The target is a contact-dependent growth inhibition immunity protein from Priestia, or possibly one domain of it. Its site is a largely helical surface where acidic side chains surround exposed hydrophobic ones.

Target sequence: MLEEKMWLLIEEFEELSEFLGGYFHQDMEPLEEVWAEIVENANRKNTTLLLNDIDRFLNSNLSHIEKEEFIKENCDLYFPAINTTPLEWLIQMQIEFKKLLPSLKD

The starting design is an 81-residue minibinder that lays a four-stranded sheet against this surface: SPPPSVRVRFRENGNFITIAILVENVSEEEAEEIKEELGEILEEIKEEIVEELEEEGYKVYGRLTVDPDGRLFRLHIRYKP

The predicted pose of the binder on its target:
């Protein structure tokens, strides 16, 4: 993917790119601890904004390859090691956030 | 031909700080030099921000990403009390 396109996508999906880069870096704790921290920081507003970006990203006109490149380039997870693809992983994250949302405060 | 340019985004959102830099209209040789120099500058900026936040009592996590072609730089900082 061209850098100029990535630059535009990072802005268009800024909640998603911030989530990926901020939580999933090479010095991150084990994933269970990362998820616990995500839940600790979550509120209804920030989770709704993230879910909106995920939904728009998944339903965008980007190709499958472009979607996977965006996820891989914005986080340090090595997806083969956790037996999933970037896109399948993001769909699972969407499911988890949708489950979490009803319990979050306004 | 368009001249060399640099675009910068800075964002502070809750406990996230993000800096993104796009370098445009440079040759491959220029991009290689900029990659080395700007990468060092951003690493120093990351260390300064991390030190300041740690002195205020936060746990801090920082990630510097430099695209292989040396044109897109991203610094993500997250902190917690």
């Amino acid at each position: 993917m061209l850098e100029e396109k990535m630059w535009l996508l990072i802005e268009e999906f800024e909640e998603l790119s911030e989530f990926l880069g901020g939580y999933f870096h090479q010095d991150m704790e084990p994933l269970e601890e990362v998820w616990a921290e995500i839940v600790e920081n979550a509120n209804r507003k920030n989770t709704t904004l993230l879910l909106n970006d995920i939904d728009r990203f998944l339903n965008s006109n980007l190709s499958h390859i472009e979607k996977e490149e965006f996820i891989k380039e914005n986080c340090d997870l090595y997806f083969p090691a956790i037996n999933t693809t970037p896109l399948e992983w993001l769909i699972q994250m969407q499911i988890e956030f949708k489950k979490l949302l009803p319990s979050l405060k306004d | 031909s368009p001249p060399p340019s640099v675009r910068v985004r800075f964002r502070e959102n809750g406990n996230f700080i993000t800096i993104a830099i796009l370098v445009e209209n440079v040759s491959e040789e220029e991009a290689e030099e900029i990659k080395e120099e700007l990468g060092e500058i951003l690493e120093e900026i990351k260390e300064e921000i991390v030190e300041e936040l740690e002195e205020e009592g936060y746990k801090v996590y920082g990630r510097l990403t430099v695209d292989p072609d040396g044109r897109l730089f991203r610094l993500h900082i997250r902190y917690k009390p």

All structures and binding effects here come from computation, not experiment. Each mutant is built on and compared with the reference, the best design so far.

What does R7Q/L22A do? Binder R7 rests on target W7, and binder L22 touches target E3, E4 and W7. The pair is predicted to weaken binding sharply, and no reliable bound structure emerges. Lost cover over the tryptophan may be responsible, though either swap could contribute.

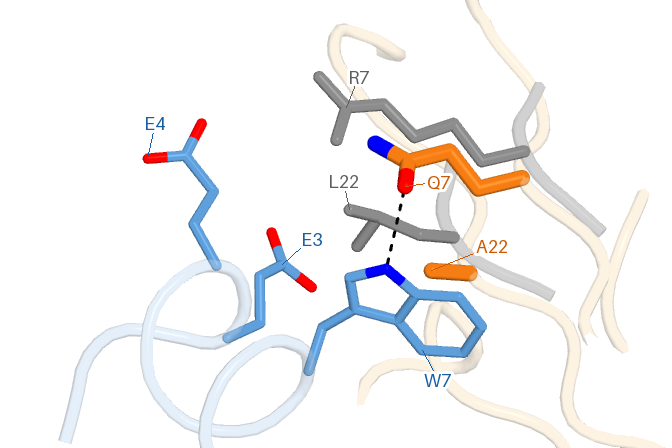
R7Q/L22A near target E3, E4 and W7, with old side chains gray, new ones orange and target residues blue. In every panel, a dashed line is a polar contact in that particular model; a bond that most other predictions lack is treated as absent in the text.

How does R9F/K80N fare? Binder R9 hydrogen-bonds to the target's W7 backbone and forms a salt bridge with its E11, while binder K80 grazes target E37. The modelled interaction gets weaker. F9 lies against target W7, I10 and E11, and N80 hydrogen-bonds to target E37 and N41, but these gains apparently cannot replace the arginine's polar bonds.

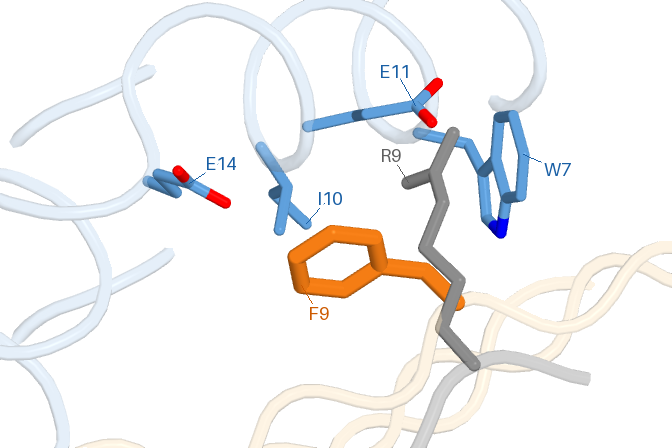
R9F beside target W7, I10, E11 and E14.

What about R7Y/R74N? Binder R7 leans on target W7, and binder R74 touches target I10 and hydrogen-bonds to target E73 and N74. Predicted binding hardly changes. The tyrosine keeps the tryptophan contact, and the new asparagine scarcely reaches the target. Binder R63 picks up a bond to the target's E73 backbone, perhaps compensating.

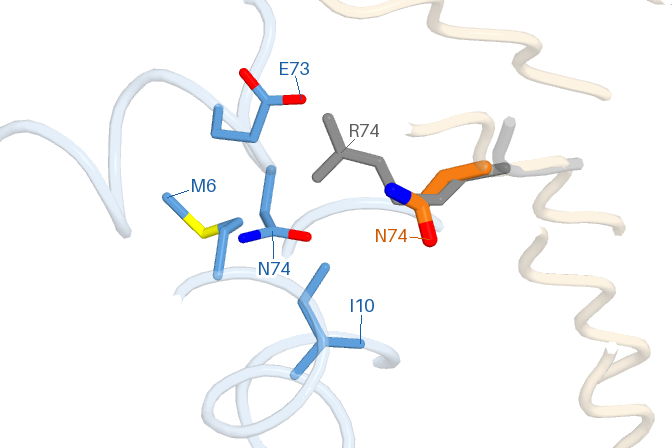
R74N with target M6, I10, E73 and N74.

Where does R9G/R78Y lead? Binder R9 grips target W7 and E11, while binder R78 touches target Y23, bonds to the G22 backbone and pairs with E37. This mutant is predicted to weaken binding. Y78 hydrogen-bonds to target E37 and N41, but G9 only brushes target W7. Losing both salt bridges is a plausible cause, and glycine may also loosen the strand.

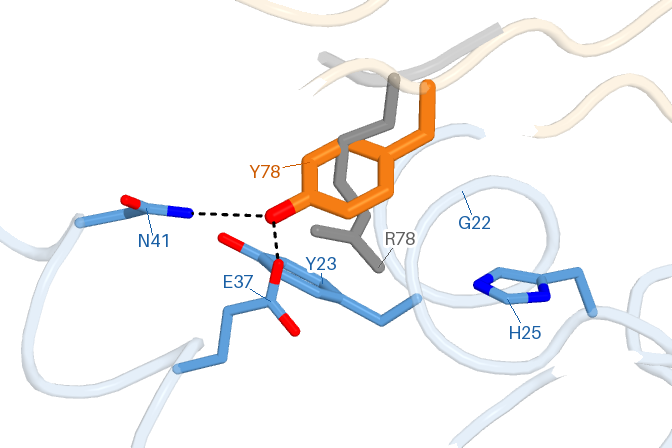
R78Y among target G22, Y23, H25, E37 and N41.

What follows from L22M/L72I? Both binder leucines touch target E3 and W7, with L22 also reaching E4 and L72 reaching M6. The modelled interaction gets much weaker. M22 loses target E4, I72 loses target E3, and binder R9 gives up its bond to the W7 backbone. Side-chain shape seems to matter here, since both replacements are still hydrophobic.

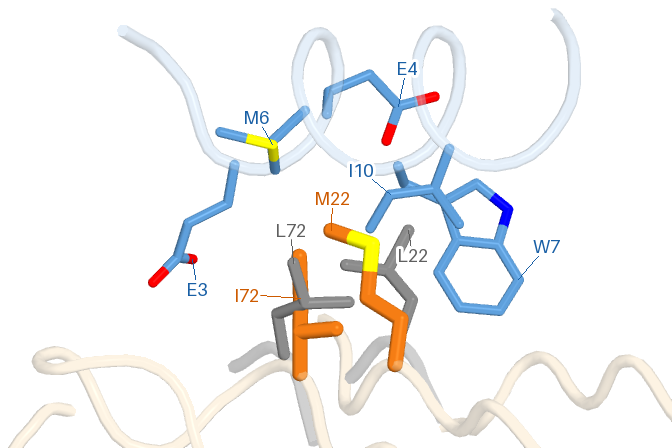
L22M/L72I against target E3, E4, M6, W7 and I10.

How does the target receive H76Y/R78I? Binder H76 sits over target G21, and binder R78 engages target G22, Y23 and E37. The swaps are predicted to weaken binding. Y76 spreads across target E18, G21 and G22, while I78 retains only Y23. Isoleucine can form neither the salt bridge nor the hydrogen bond, which probably outweighs the tyrosine's extra contact.

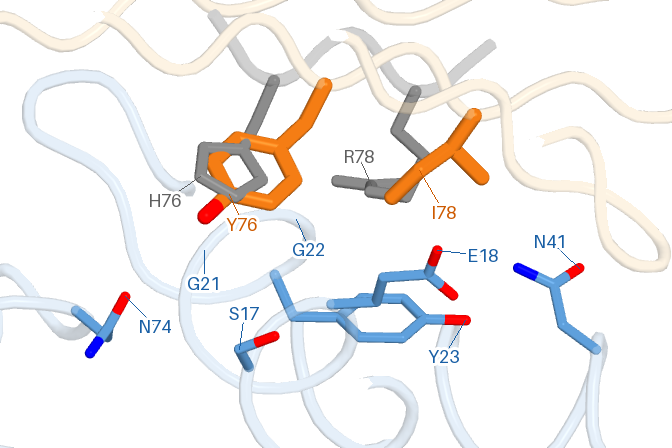
H76Y/R78I near target E18, G21, G22 and Y23.

What happens with F16R/T18K? Binder F16 lies on target E18, G22 and Y23, and binder T18 just reaches target E18. Predicted binding weakens greatly, leaving no dependable placement of the binder. Positive charge might seem to suit an acidic target, but the flat patch at its G22 may need a ring.

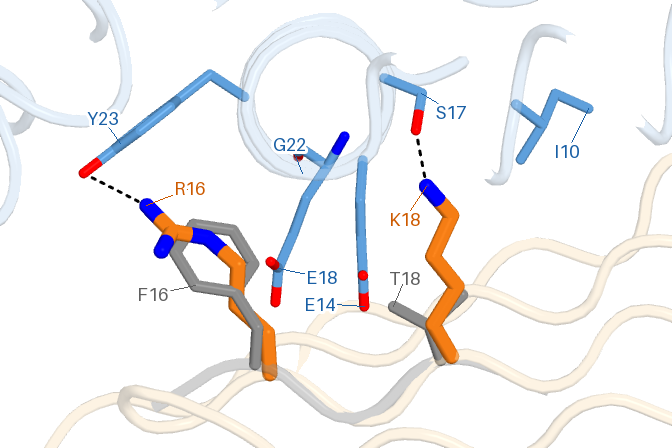
F16R/T18K by target E14, E18, G22 and Y23.

And R11H/A20G? Binder R11 forms a salt bridge with target E14, and binder A20 touches target W7. The modelled interaction becomes far weaker, and the complex has no trustworthy arrangement. Histidine is shorter and mostly uncharged, and glycine removes a methyl group from beside the tryptophan, so both are suspects.

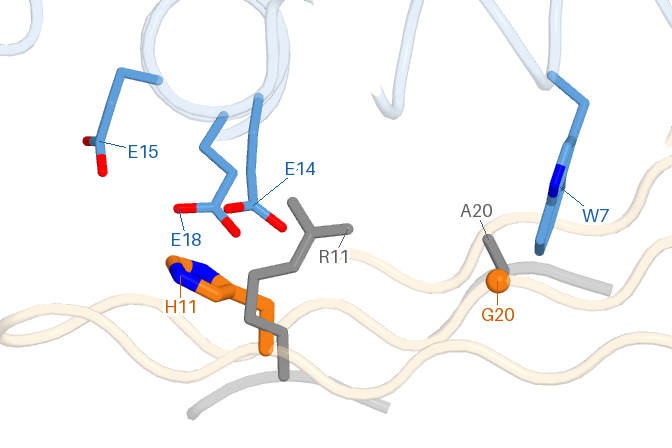
R11H/A20G with target W7, E14, E15 and E18.

What comes of R7K/H76N? Binder R7 contacts target W7, and binder H76 contacts target G21. The pair is predicted to strengthen binding and becomes the reference. Both new residues keep the same partners, while binder R63 gains contact with target N74 and a bond to the E73 backbone. R63 made those gains with R7Y/R74N too, so the contacts do not fully explain this result.

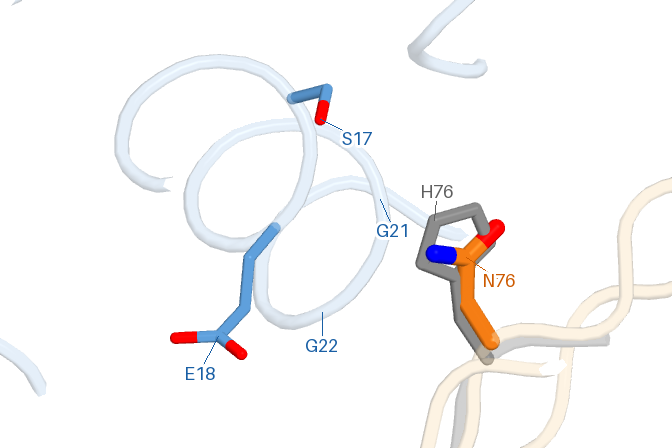
H76N over target S17, E18, G21 and G22.

How does L22A/L72I compare? Binder L22 and L72 flank target W7 and reach toward the start of its helix. A large weakening of binding is predicted. I72 keeps all its target partners this time, but A22 holds only W7, and binder R9 again loses its backbone bond. Alanine is probably too short, although isoleucine may share the blame.

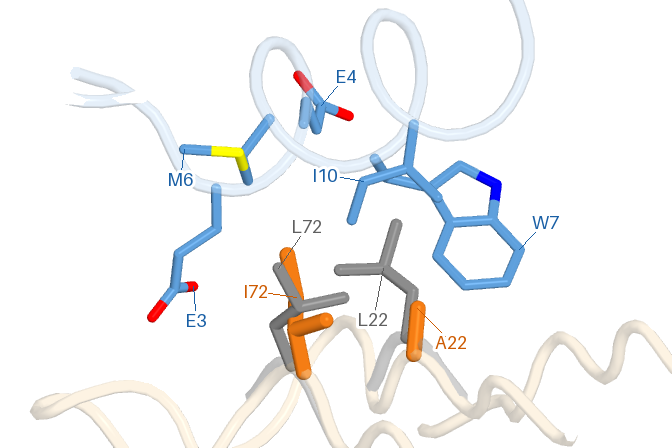
L22A/L72I around target E3, E4, M6, W7 and I10.

What is the effect of K7E/R9K? Binder K7 and R9 both touch target W7, and R9 also pairs with target E11. The modelled interaction weakens. The contacts all survive and so offer no explanation. Possibly the new negative charge is unwelcome on so acidic a surface, or lysine holds the glutamate less well than arginine.

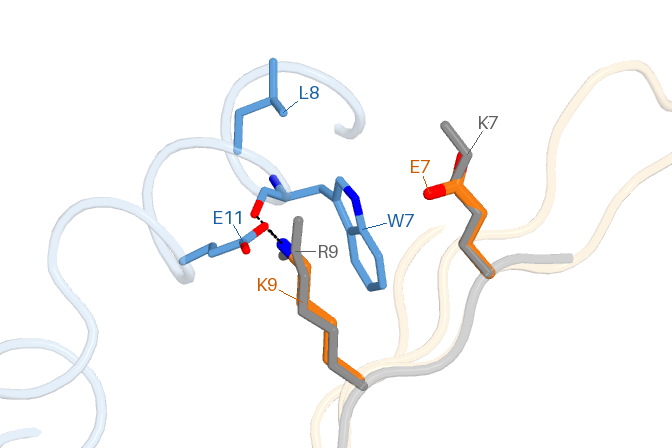
K7E/R9K beside target W7, L8 and E11.

What do we get from D67S/R74I? Binder D67 sits near the like charges of target E3 and E73, and binder R74 touches target I10 and bonds to target E73 and N74. The modelled interaction gets stronger, and this mutant is the new reference. S67 still touches target E3 without the repulsion, and I74 offers target I10 a hydrophobic partner. Either could help, and the arginine's hydrogen bonds again look dispensable.

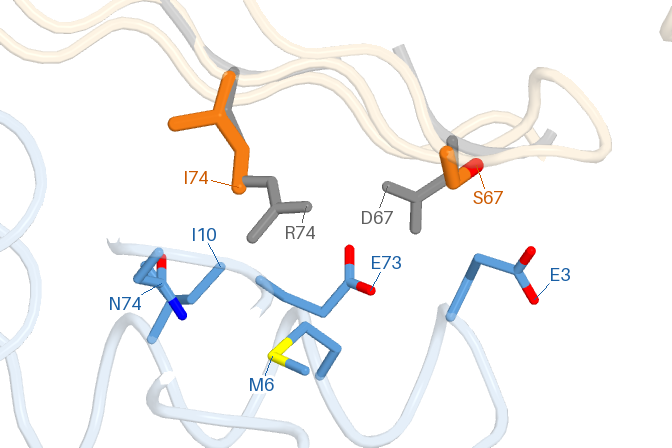
D67S/R74I with target E3, M6, I10, E73 and N74.

How does A20Y/L22S turn out? Binder A20 and L22 both lie against target W7. These swaps are predicted to weaken binding severely, and no convincing complex forms. Tyrosine may crowd the tryptophan, while serine takes away hydrophobic cover.

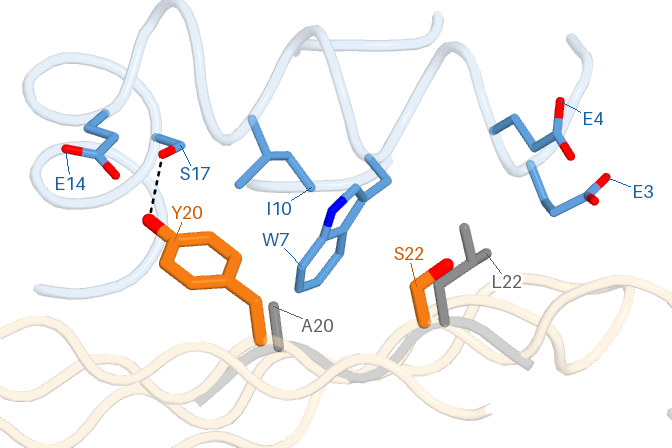
A20Y/L22S near target E3, E4, W7 and I10.

What about A20V/T65H? Binder A20 touches target W7, and binder T65 has no lasting contact. Predicted binding strengthens, so both swaps join the reference. V20 reaches target I10 as well as W7, and H65 rests on and hydrogen-bonds to target E73. Valine plausibly fills spare room without crowding, though the credit cannot be divided.

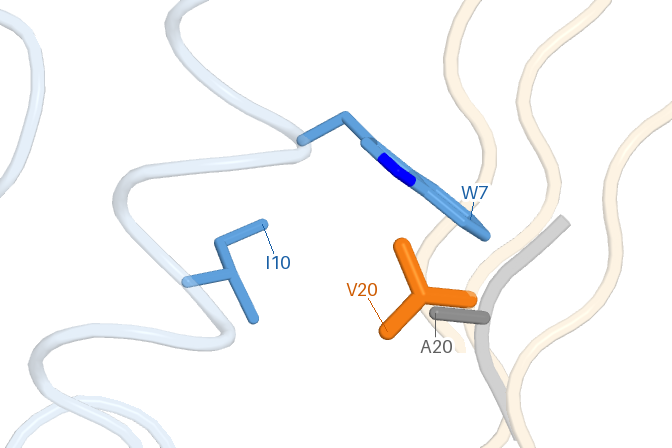
A20V against target W7 and I10.

What does P68E/K80S bring? Binder P68 skims target E73, and in this reference binder K80 forms a salt bridge with target E37. The modelled interaction stays about the same, and the reference stands. Neither new residue keeps a consistent contact, suggesting that these positions contribute little.

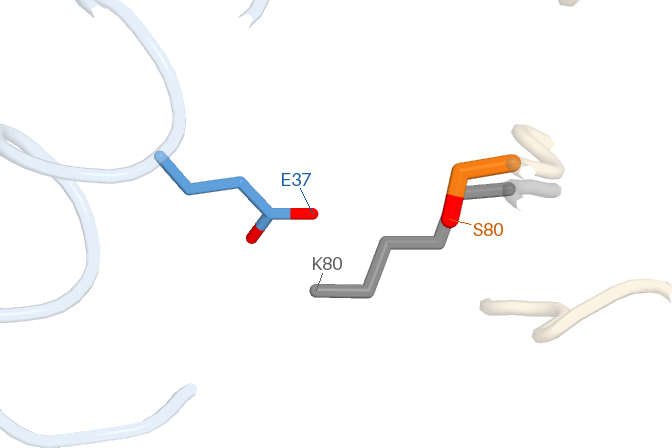
K80S near target E37.

And I21V/K80S? Binder I21 makes only glancing contact with target W7, while binder K80 pairs with target E37. Predicted binding is essentially unchanged, and neither swap is kept. V21 stays marginal and S80 only grazes the glutamate, which binder R78 may already satisfy.

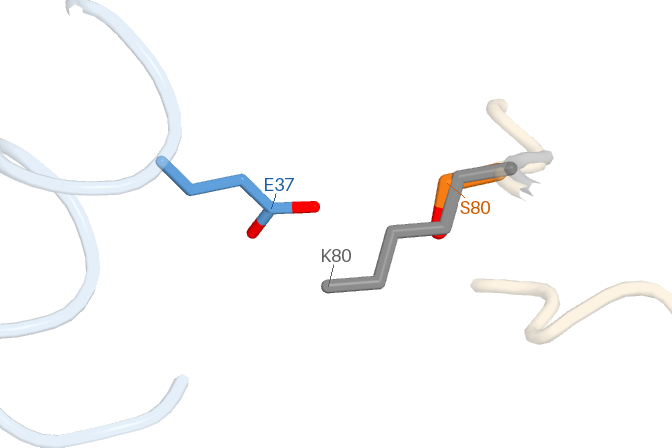
K80S alongside target E37.

What happens with S67D/D69N? Binder S67 lightly touches target E3 and E73, and binder D69 presses against the like charge of target E3. The modelled interaction holds level, leaving the reference in place. N69 hydrogen-bonds to target E3, but D67 brings a negative charge back beside it, so the effects may cancel.

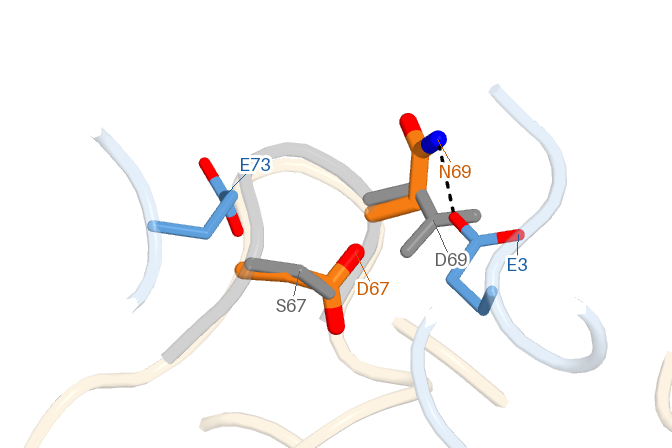
S67D/D69N by target E3 and E73.

The best design overall carries R7K/A20V/T65H/D67S/R74I/H76N. It has a confidently modelled interface and is predicted to bind far more strongly than the starting design.

Final sequence: SPPPSVKVRFRENGNFITIVILVENVSEEEAEEIKEELGEILEEIKEEIVEELEEEGYKVYGRLHVSPDGRLFILNIRYKP

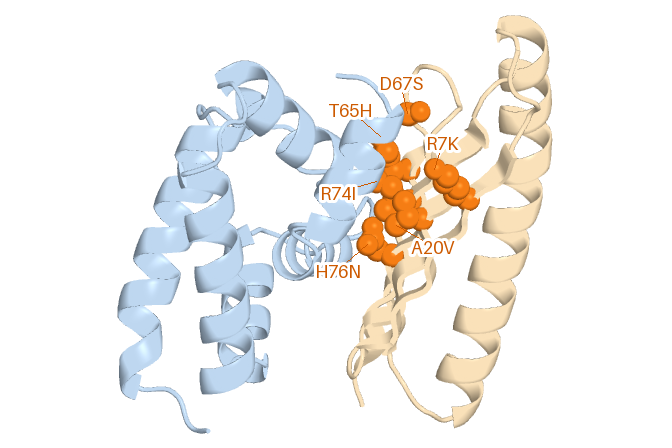
The final complex, with the target pale blue, the binder pale orange and side chains changed from the start as orange spheres.

What, then, does this target want? Because swaps came in pairs, preferences at single positions remain inferences. The predictions favor a fitted hydrophobic cluster over target M6, W7 and I10, with leucines at binder positions 22 and 72, valine at 20 and isoleucine at 74. They also favor binder F16 over target G22 and Y23, and arginines at binder 9, 11 and 78 to meet target E11, E14 and E37.

Around this core, the favored binder has lysine at 7, a histidine at 65 bonding to target E73, and small neutral residues at 67 and 76. Binder R63 pairs with target D76 but was never varied, and the salt bridge from binder 80 appears optional. The predictions argue against shrinking or reshaping the two leucines, putting glycine or a large ring at binder 20, replacing F16 with a charged residue, giving up the arginines at 9, 11 and 78, or adding negative charge at binder 7.